# Changing a nanobody against a Pseudomonas DUF1652 protein

The binder covers a surface where helices meet strands on a DUF1652 domain-containing protein from the Pseudomonas syringae group. Leucines and methionines line this patch, with polar and charged side chains among them. The structures and binding effects described here all come from computation rather than experiment.

Target sequence: MYSKPDLQRILETAFSPSRCECVMAANDTFSVKLLNPESGDLQLYVTGMPLSELSTSRSIARLVLSLKEQRDLMGQMELSMKRLG

Starting nanobody (VHH, 114 residues): QVQLQESGGGLVQAGGSLRLSCAASGSIYLFLRVGWYRQAPGKQREFVAISVAQRTDYAGSVKGRFTISRDNAKNTVYLQMNSLEPEDTAVYYCNVRESSTEYWGQGTQVTVSA

Predicted starting complex, target first:
């Protein structure tokens, strides 16, 4: 079981170069906000995830991979919208 | 393997509201996207709403009346349907996408009477 400060550090370093703002909520959930490190623009924001997702290194790795894929999809959607409009 | 179960459908008068639920067997925040589709008799299945992380998007015909939401801790996706009209009558399907694979629920019937 990782400590909350350790989980914070793991998540904050996992999404480089994106800046990660992670919040551990009192109801045993957490959020991840990924920002462009230069502009500060929002890349991804997911809330209400159960802390149990962070209980093992395997589950953390699965989550990080998934959130990176979602960040990439969000970027592709933004490019498609600009091209249409 | 992901299992999806819709509920909350039924018969409602025009102008009424319904809330659909989709319970997933897996963690919905790990999917690339979650969404709702519908199919009326004799028509092709059509897009209704999608949720990707913080972003939502809607078909033009339901925008302003329907709201997709989720509770990540409960692995549940919702569709709040307000100001229902008879043309909203359809079977509503929950859909999730994992990488290149899509999973569908069995559907829940929504019937809107005049």
């Amino acid at each position: 079981m990782y400590s909350k400060p350790d989980l914070q550090r793991i998540l904050e370093t996992a999404f480089s170069p994106s800046r990660c703002e992670c919040v551990m909520a009192a109801n045993d959930t957490f959020s991840v906000k990924l920002l462009n490190p230069e502009s500060g623009d929002l890349q991804l924001y997911v809330t209400g995830m159960p802390l149990s997702e962070l209980s093992t290194s395997r589950s953390i790795a699965r989550l990080v991979l998934s959130l990176k894929e979602q960040r990439d999809l969000m970027g592709q959607m933004e490019l498609s919208m600009k091209r249409l409009g | 393997q992901v299992q999806l179960q819709e509920s909350g459908g039924g018969l409602v008068q025009a102008g009424g509201s319904l809330r659909l639920s989709c319970a997933a067997s897996g963690s919905i925040y790990l999917f690339l996207r979650v969404g709702w589709y519908r199919q009326a008799p004799g028509k092709q299945r059509e897009f209704v709403a999608i949720s990707v992380a913080q972003r939502t998007d809607y078909a033009g015909s339901v925008k302003g009346r329907f709201t997709i939401s989720r509770d990540n801790a409960k692995n549940t996706v919702y569709l709040q349907m307000n100001s229902l009209e008879p043309e909203d009558t359809a079977v509503y399907y929950c859909n999730v996408r994992e990488s290149s694979t899509e999973y569908w629920g069995q559907g829940t019937q929504v019937t809107v009477s005049a």

Numbering is sequential along each chain, not by an antibody scheme. At the start, the binder's CDR1 residues Tyr29, Leu30 and Leu32 lie mainly against the target's helices. In CDR2, Val52 and Arg55 meet the target's Met74, while Ala53 and Gln54 reach the strand at its Leu44. Framework residues Asn72 and Ala73 hydrogen-bond to the backbone of the target's Thr47 and Gly48, respectively.

Every change is in the binder, and each trial is compared with the baseline, the best design up to that point.

## Trial 1: D57Q + E98N

D57Q + E98N is predicted to boost binding and becomes the baseline. Neither Asp57 in CDR2 nor Glu98 in CDR3 has a lasting target contact. Gln57 grazes the target's Leu84, and Asn98 remains uninvolved. The binder's Ala53 gains contact with the target's Met74, while its Phe31 loses a backbone hydrogen bond to Gln70. Removing negative charge may suit a surface bearing several glutamates, but neither change can be credited alone.

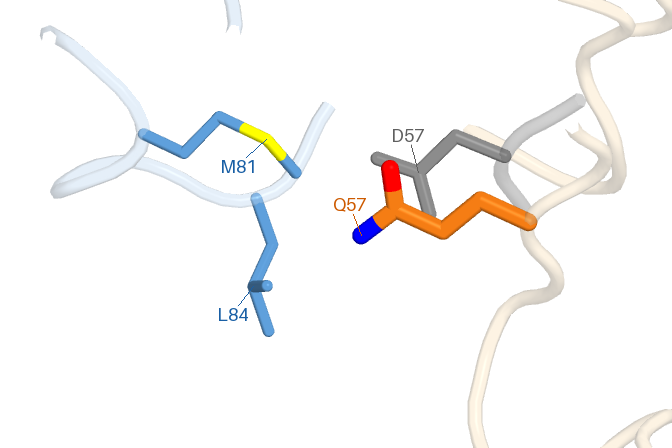
D57Q near the target's Met81 and Leu84, with the old side chain gray, the new one orange and target residues blue. Each close-up shows one of several predicted models, with close polar atoms joined by dashes; the text counts only contacts that most of the models share.

## Trial 2: I50M

I50M ranks about level with the baseline and is not kept. Ile50 in CDR2 makes no regular contact, and the longer methionine just reaches the target's Met77. The binder's Ala53 loses its contact with the target's Met74, perhaps offsetting that small gain.

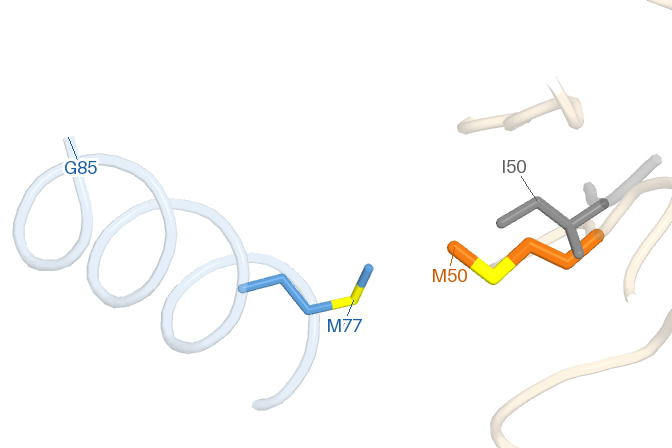
I50M with the target's Met77 and Gly85.

## Trial 3: Y29R + L30G

Y29R + L30G is predicted to diminish binding greatly, and the variant has no reliable placement on the target. In the baseline, Tyr29 rests against the target's Met49, Pro50, Glu53 and Leu63, and hydrogen-bonds to Glu53 and, through backbone, to Gln70. Leu30 lies against the target's Arg62, Leu63 and Ser66, with a backbone hydrogen bond to Ser66. Losing both the ring and the leucine side chain probably removes much of CDR1's nonpolar contact.

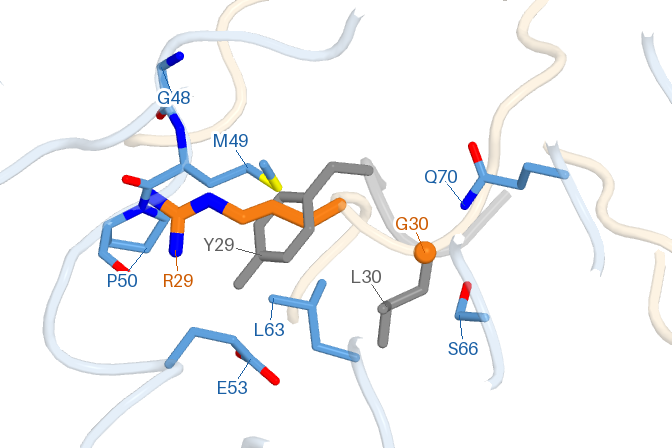
Y29R + L30G overlaid on the earlier pose, with target residues including Met49, Pro50, Glu53, Leu63 and Ser66.

## Trial 4: S27M

With S27M the design ranks worse. Ser27 in CDR1 only skims the target's Glu53, whereas methionine lies against its Arg62. The binder's Leu30 loses contact with the target's Arg62 and Leu63, and Val52 loses Met74. The larger side chain may win its contact by displacing more useful ones.

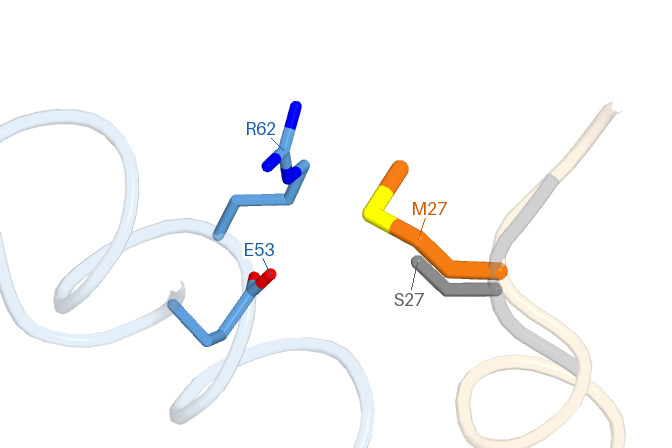
S27M with the target's Glu53 and Arg62.

## Trial 5: S27N + L32V

Predicted binding diminishes with S27N + L32V. Asn27 turns serine's faint contact with the target's Glu53 into a hydrogen bond. Val32 keeps leucine's contacts with the target's Gln70 and Leu73 and adds Glu69, which also gains a backbone hydrogen bond with the binder's Ser99. These apparent gains do not explain the decline.

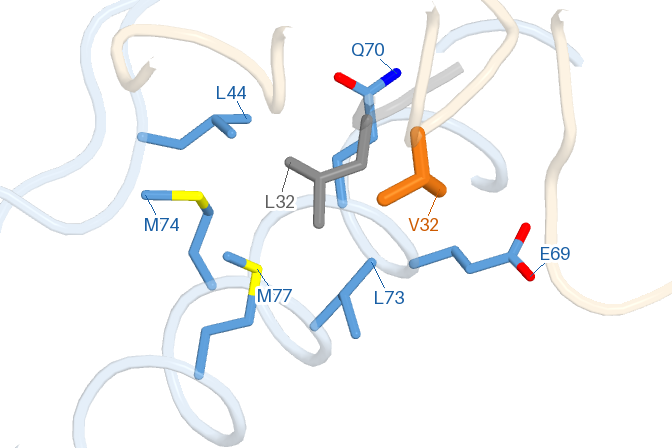
L32V with target residues including Glu69, Gln70 and Leu73.

## Trial 6: V52A + E102D

V52A + E102D ranks better and is carried forward. Val52 sits against the target's Met74 and Met77, while the smaller alanine only brushes Met74. Position 102 in CDR3 has no sustained contact as either acid. Less bulk might let CDR2 settle more comfortably, but the contacts offer no clear explanation, and either change could be responsible.

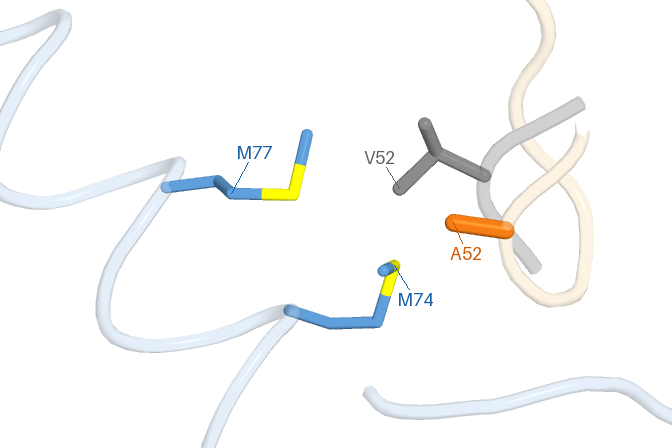
V52A with the target's Met74 and Met77.

## Trial 7: V34L + Q54T

V34L + Q54T ranks far worse. Gln54 lies along the target's Leu42 and Leu44 and hydrogen-bonds to the backbone of its Tyr45. The shorter threonine loses that bond and only grazes Leu44, Tyr45 and Met74. Lost reach is a plausible cause, although Leu34 in CDR1, which like valine stays off the target, could disturb the binder internally.

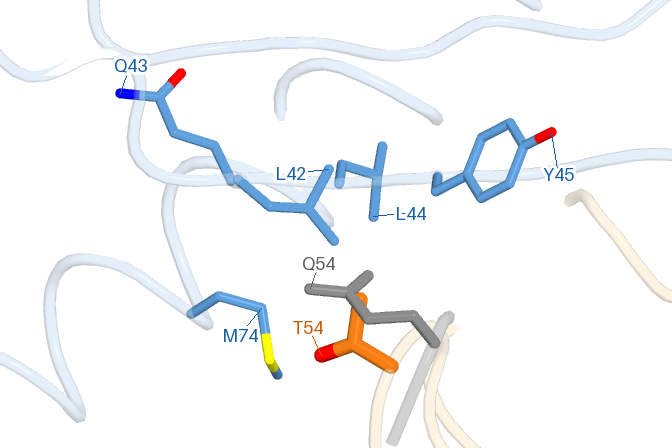
Q54T with target residues including Leu42, Leu44, Tyr45 and Met74.

## Trial 8: L30H + L32V

A large drop in binding is predicted for L30H + L32V, with no dependable pose. The changes replace the leucine against the target's Arg62, Leu63 and Ser66 and the one against its Glu69 and Gln70. Val32 still allowed a defined interface in trial 5, so suspicion falls more on His30, a polar ring in place of an aliphatic side chain.

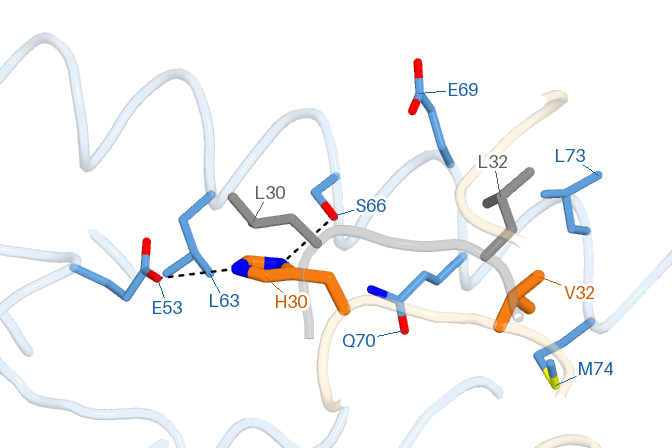
L30H + L32V with target residues including Leu63, Ser66, Glu69 and Gln70.

## Trial 9: Y29R + A52P

Y29R + A52P ranks far below the baseline, and its position on the target is uncertain. Arginine could in principle pair with the target's Glu53, but it lacks tyrosine's ring for covering Met49 and Pro50. Proline replaces an alanine only lightly touching the target's Met74 and may strain the CDR2 backbone. Either could contribute.

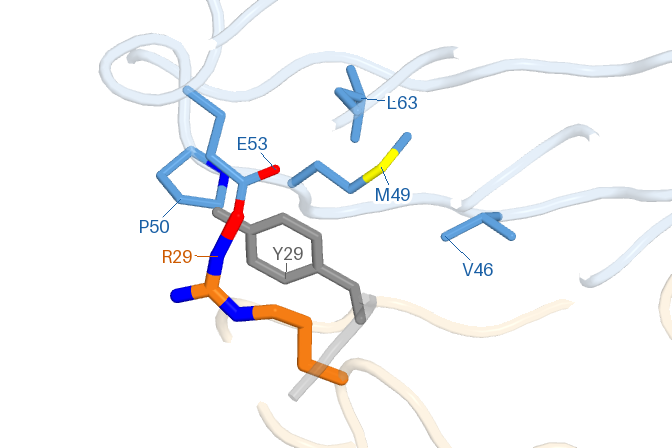
Y29R with the target's Val46, Met49, Pro50, Glu53 and Leu63.

## Trial 10: Y29R + R55K

Y29R + R55K is predicted to diminish binding sharply, again without a trustworthy pose. Lysine preserves the charge of Arg55, which rests on the target's Met74, so it is the milder substitution chemically. Arg29 has now accompanied the same result with different partners, suggesting that a flexible, charged side chain fits poorly at tyrosine's largely nonpolar site.

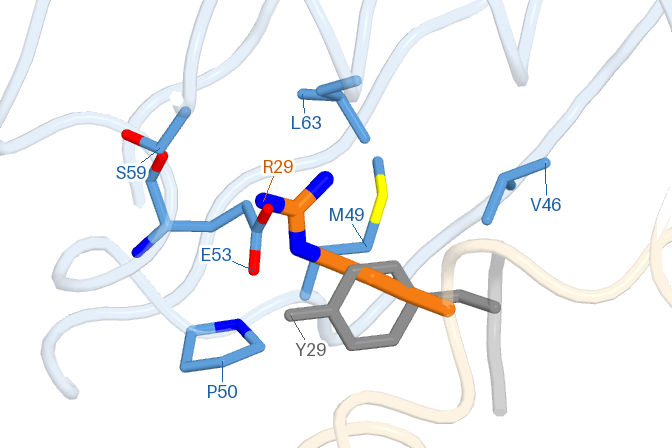
Y29R overlaid on the earlier pose, with target residues including Met49, Pro50, Glu53 and Leu63.

## Trial 11: L30P + R33G

The design ranks far worse with L30P + R33G and has no well-defined placement. Proline restricts the backbone where Leu30 hydrogen-bonds to the target's Ser66, and offers less reach toward Leu63. Glycine removes Arg33's slight contact with the target's Leu73 and adds flexibility. Together they may reshape CDR1.

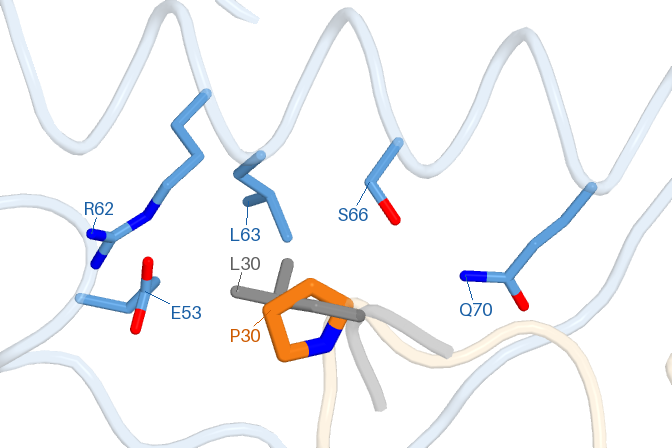
L30P overlaid on the earlier pose, with target residues including Arg62, Leu63 and Ser66.

## Trial 12: L30R + A53R

For L30R + A53R, predicted binding is greatly diminished. Arg30 forms a salt bridge with the target's Glu53 and a backbone hydrogen bond to Gln70, but gives up leucine's contacts and brings positive charge close to the target's Arg62. The binder's Arg53 trades alanine's contact with the target's Met74 for Leu44, Val46 and a hydrogen bond to Gln70.

The binder's Tyr29 also loses the target's Pro50, and Leu32 shifts from Glu69 to Met74. Repulsion and a disturbed fit may outweigh the new polar bonds.

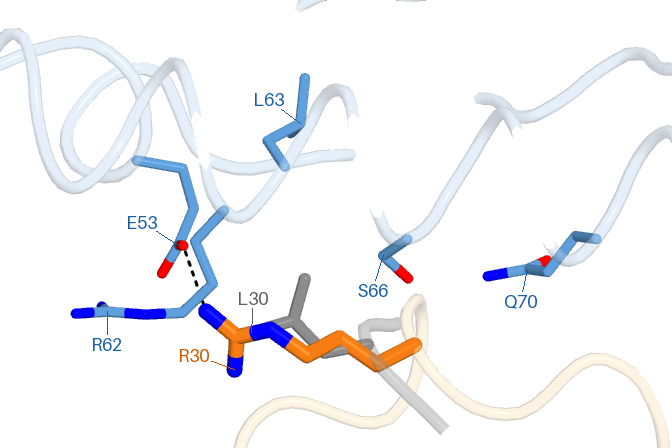
L30R with the target's Glu53, Arg62, Leu63, Ser66 and Gln70.

## Trial 13: F31W + A53T

F31W + A53T ranks far worse, leaving the binding arrangement unresolved. Phe31 in CDR1 has only a marginal contact with the target's Gln70, and the binder's Ala53 sits against the target's Met74. Both replacements are larger, so crowding within a loop or at the interface is possible, though the cause cannot be located.

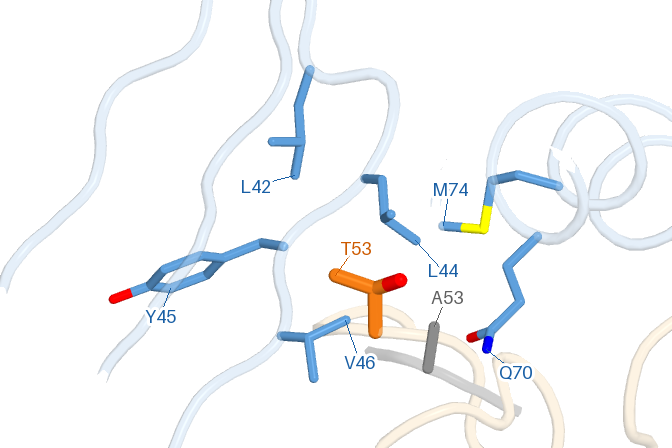
A53T with target residues including Leu44, Val46, Gln70 and Met74.

## Trial 14: L30F + R55K

L30F + R55K is predicted to diminish binding substantially, and no convincing pose emerges. Phenylalanine keeps position 30 hydrophobic, but its broad ring may not fit leucine's place against the target's Arg62, Leu63 and Ser66. Lys55, replacing the arginine on the target's Met74, also appeared in trial 10 and could share responsibility.

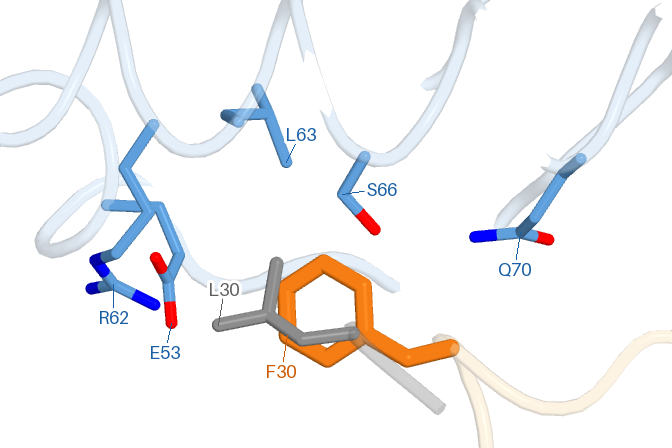
L30F with target residues including Arg62, Leu63 and Ser66.

## Trial 15: I50M

I50M is predicted to boost binding and joins the baseline. As in trial 2, methionine lightly touches the target's Met77 where isoleucine makes no lasting contact, but this time nothing is lost elsewhere. The baseline now carries V52A + E102D, and the smaller Ala52 may leave methionine more room. So faint a contact makes this explanation tentative.

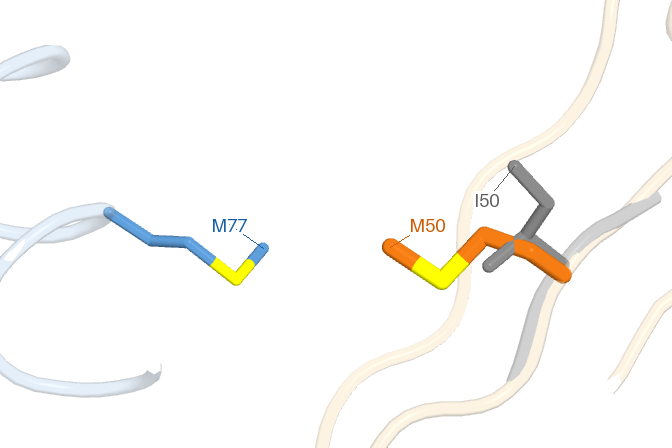
I50M with the target's Met77.

## Trial 16: Y29H

Y29H leaves predicted binding about unchanged, so tyrosine stays. Histidine keeps the contacts with the target's Met49, Pro50 and Glu53, the hydrogen bond to Glu53 and the backbone hydrogen bond to Gln70. Only the contact with Leu63 is lost. A flat ring that can hydrogen-bond appears to supply most of what this site needs.

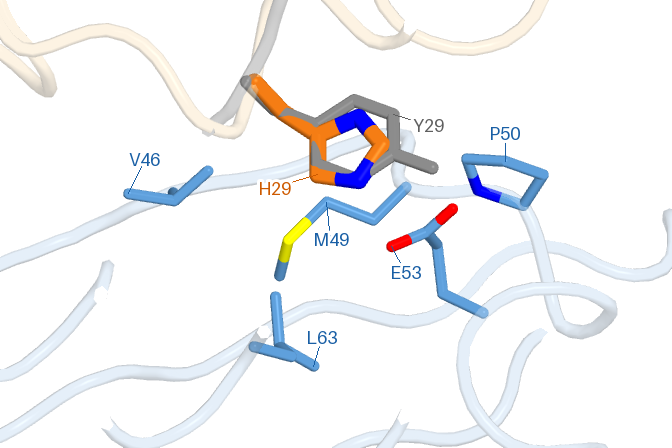
Y29H with the target's Val46, Met49, Pro50, Glu53 and Leu63.

## Trial 17: Q54D + R55I

Q54D + R55I ranks far worse. Asp54 loses glutamine's contacts with the target's Leu42, Leu44 and Met74 and its hydrogen bond to the Tyr45 backbone, and places negative charge near the target's Glu78. Ile55 keeps arginine's contact with the target's Met74 but not Met77.

Elsewhere, the binder's Leu30 loses the target's Arg62 and Leu63, Leu32 exchanges Glu69 for Leu73 and Met74, and Asn72 gains Gly48. The lost strand bond and charge repulsion are plausible causes, though the isoleucine may also matter.

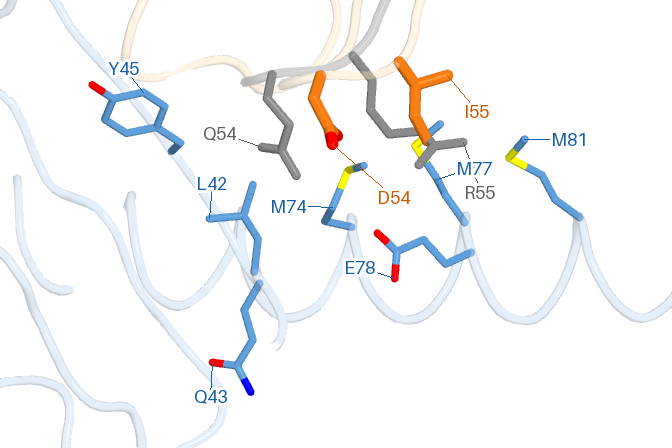
Q54D + R55I with target residues including Leu42, Tyr45, Met74, Met77 and Glu78.

## The resulting design

The best design overall comes from trial 15 and carries I50M + V52A + D57Q + E98N + E102D. It ranks far better than the start, and its interface is modelled with confidence.

Final sequence: QVQLQESGGGLVQAGGSLRLSCAASGSIYLFLRVGWYRQAPGKQREFVAMSAAQRTQYAGSVKGRFTISRDNAKNTVYLQMNSLEPEDTAVYYCNVRNSSTDYWGQGTQVTVSA

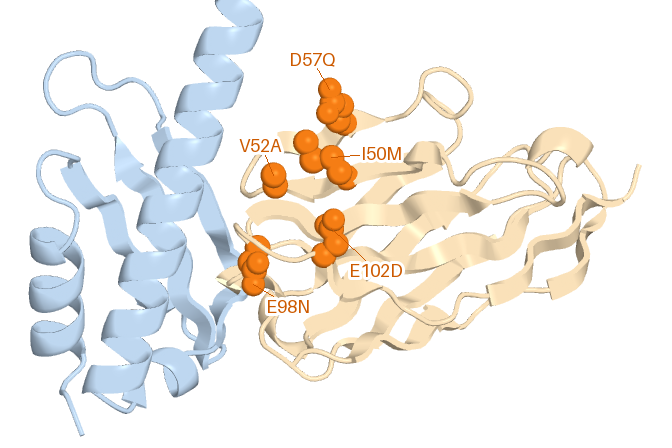
The final complex, with the target pale blue, the binder pale orange and side chains that differ from the start as orange spheres.

## What this target wants from a binder

The predictions favor preserving the central contacts and making modest changes around them. In CDR1, that means a hydrogen-bonding ring at position 29, tyrosine or histidine, against the target's Met49, Pro50 and Glu53. Leucine is favored at 30, against the target's Arg62 and Leu63 with a backbone hydrogen bond to Ser66, and at 32, against Glu69 and Gln70.

In CDR2, the favored arrangement has a small alanine at 53 against the target's Leu44 and Met74, a glutamine at 54 long enough to bond to the Tyr45 backbone, and arginine at 55 across Met74 and Met77. Framework Asn72 and Ala73 keep their bonds to the target's Thr47 and Gly48, though neither was varied. At the margins, Met50 helps in the design carrying Ala52 and Asp102, and the neutral Gln57 and Asn98 are favored as a pair.

The predictions argue against methionine at binder position 27, arginine at 29, replacing Leu30, enlarging Ala53 or shortening Gln54. They also caution against positive charge beside the target's Arg62 and negative charge beside its Glu78. Apart from S27M, these warnings rest on paired changes, so each residue's share remains an inference.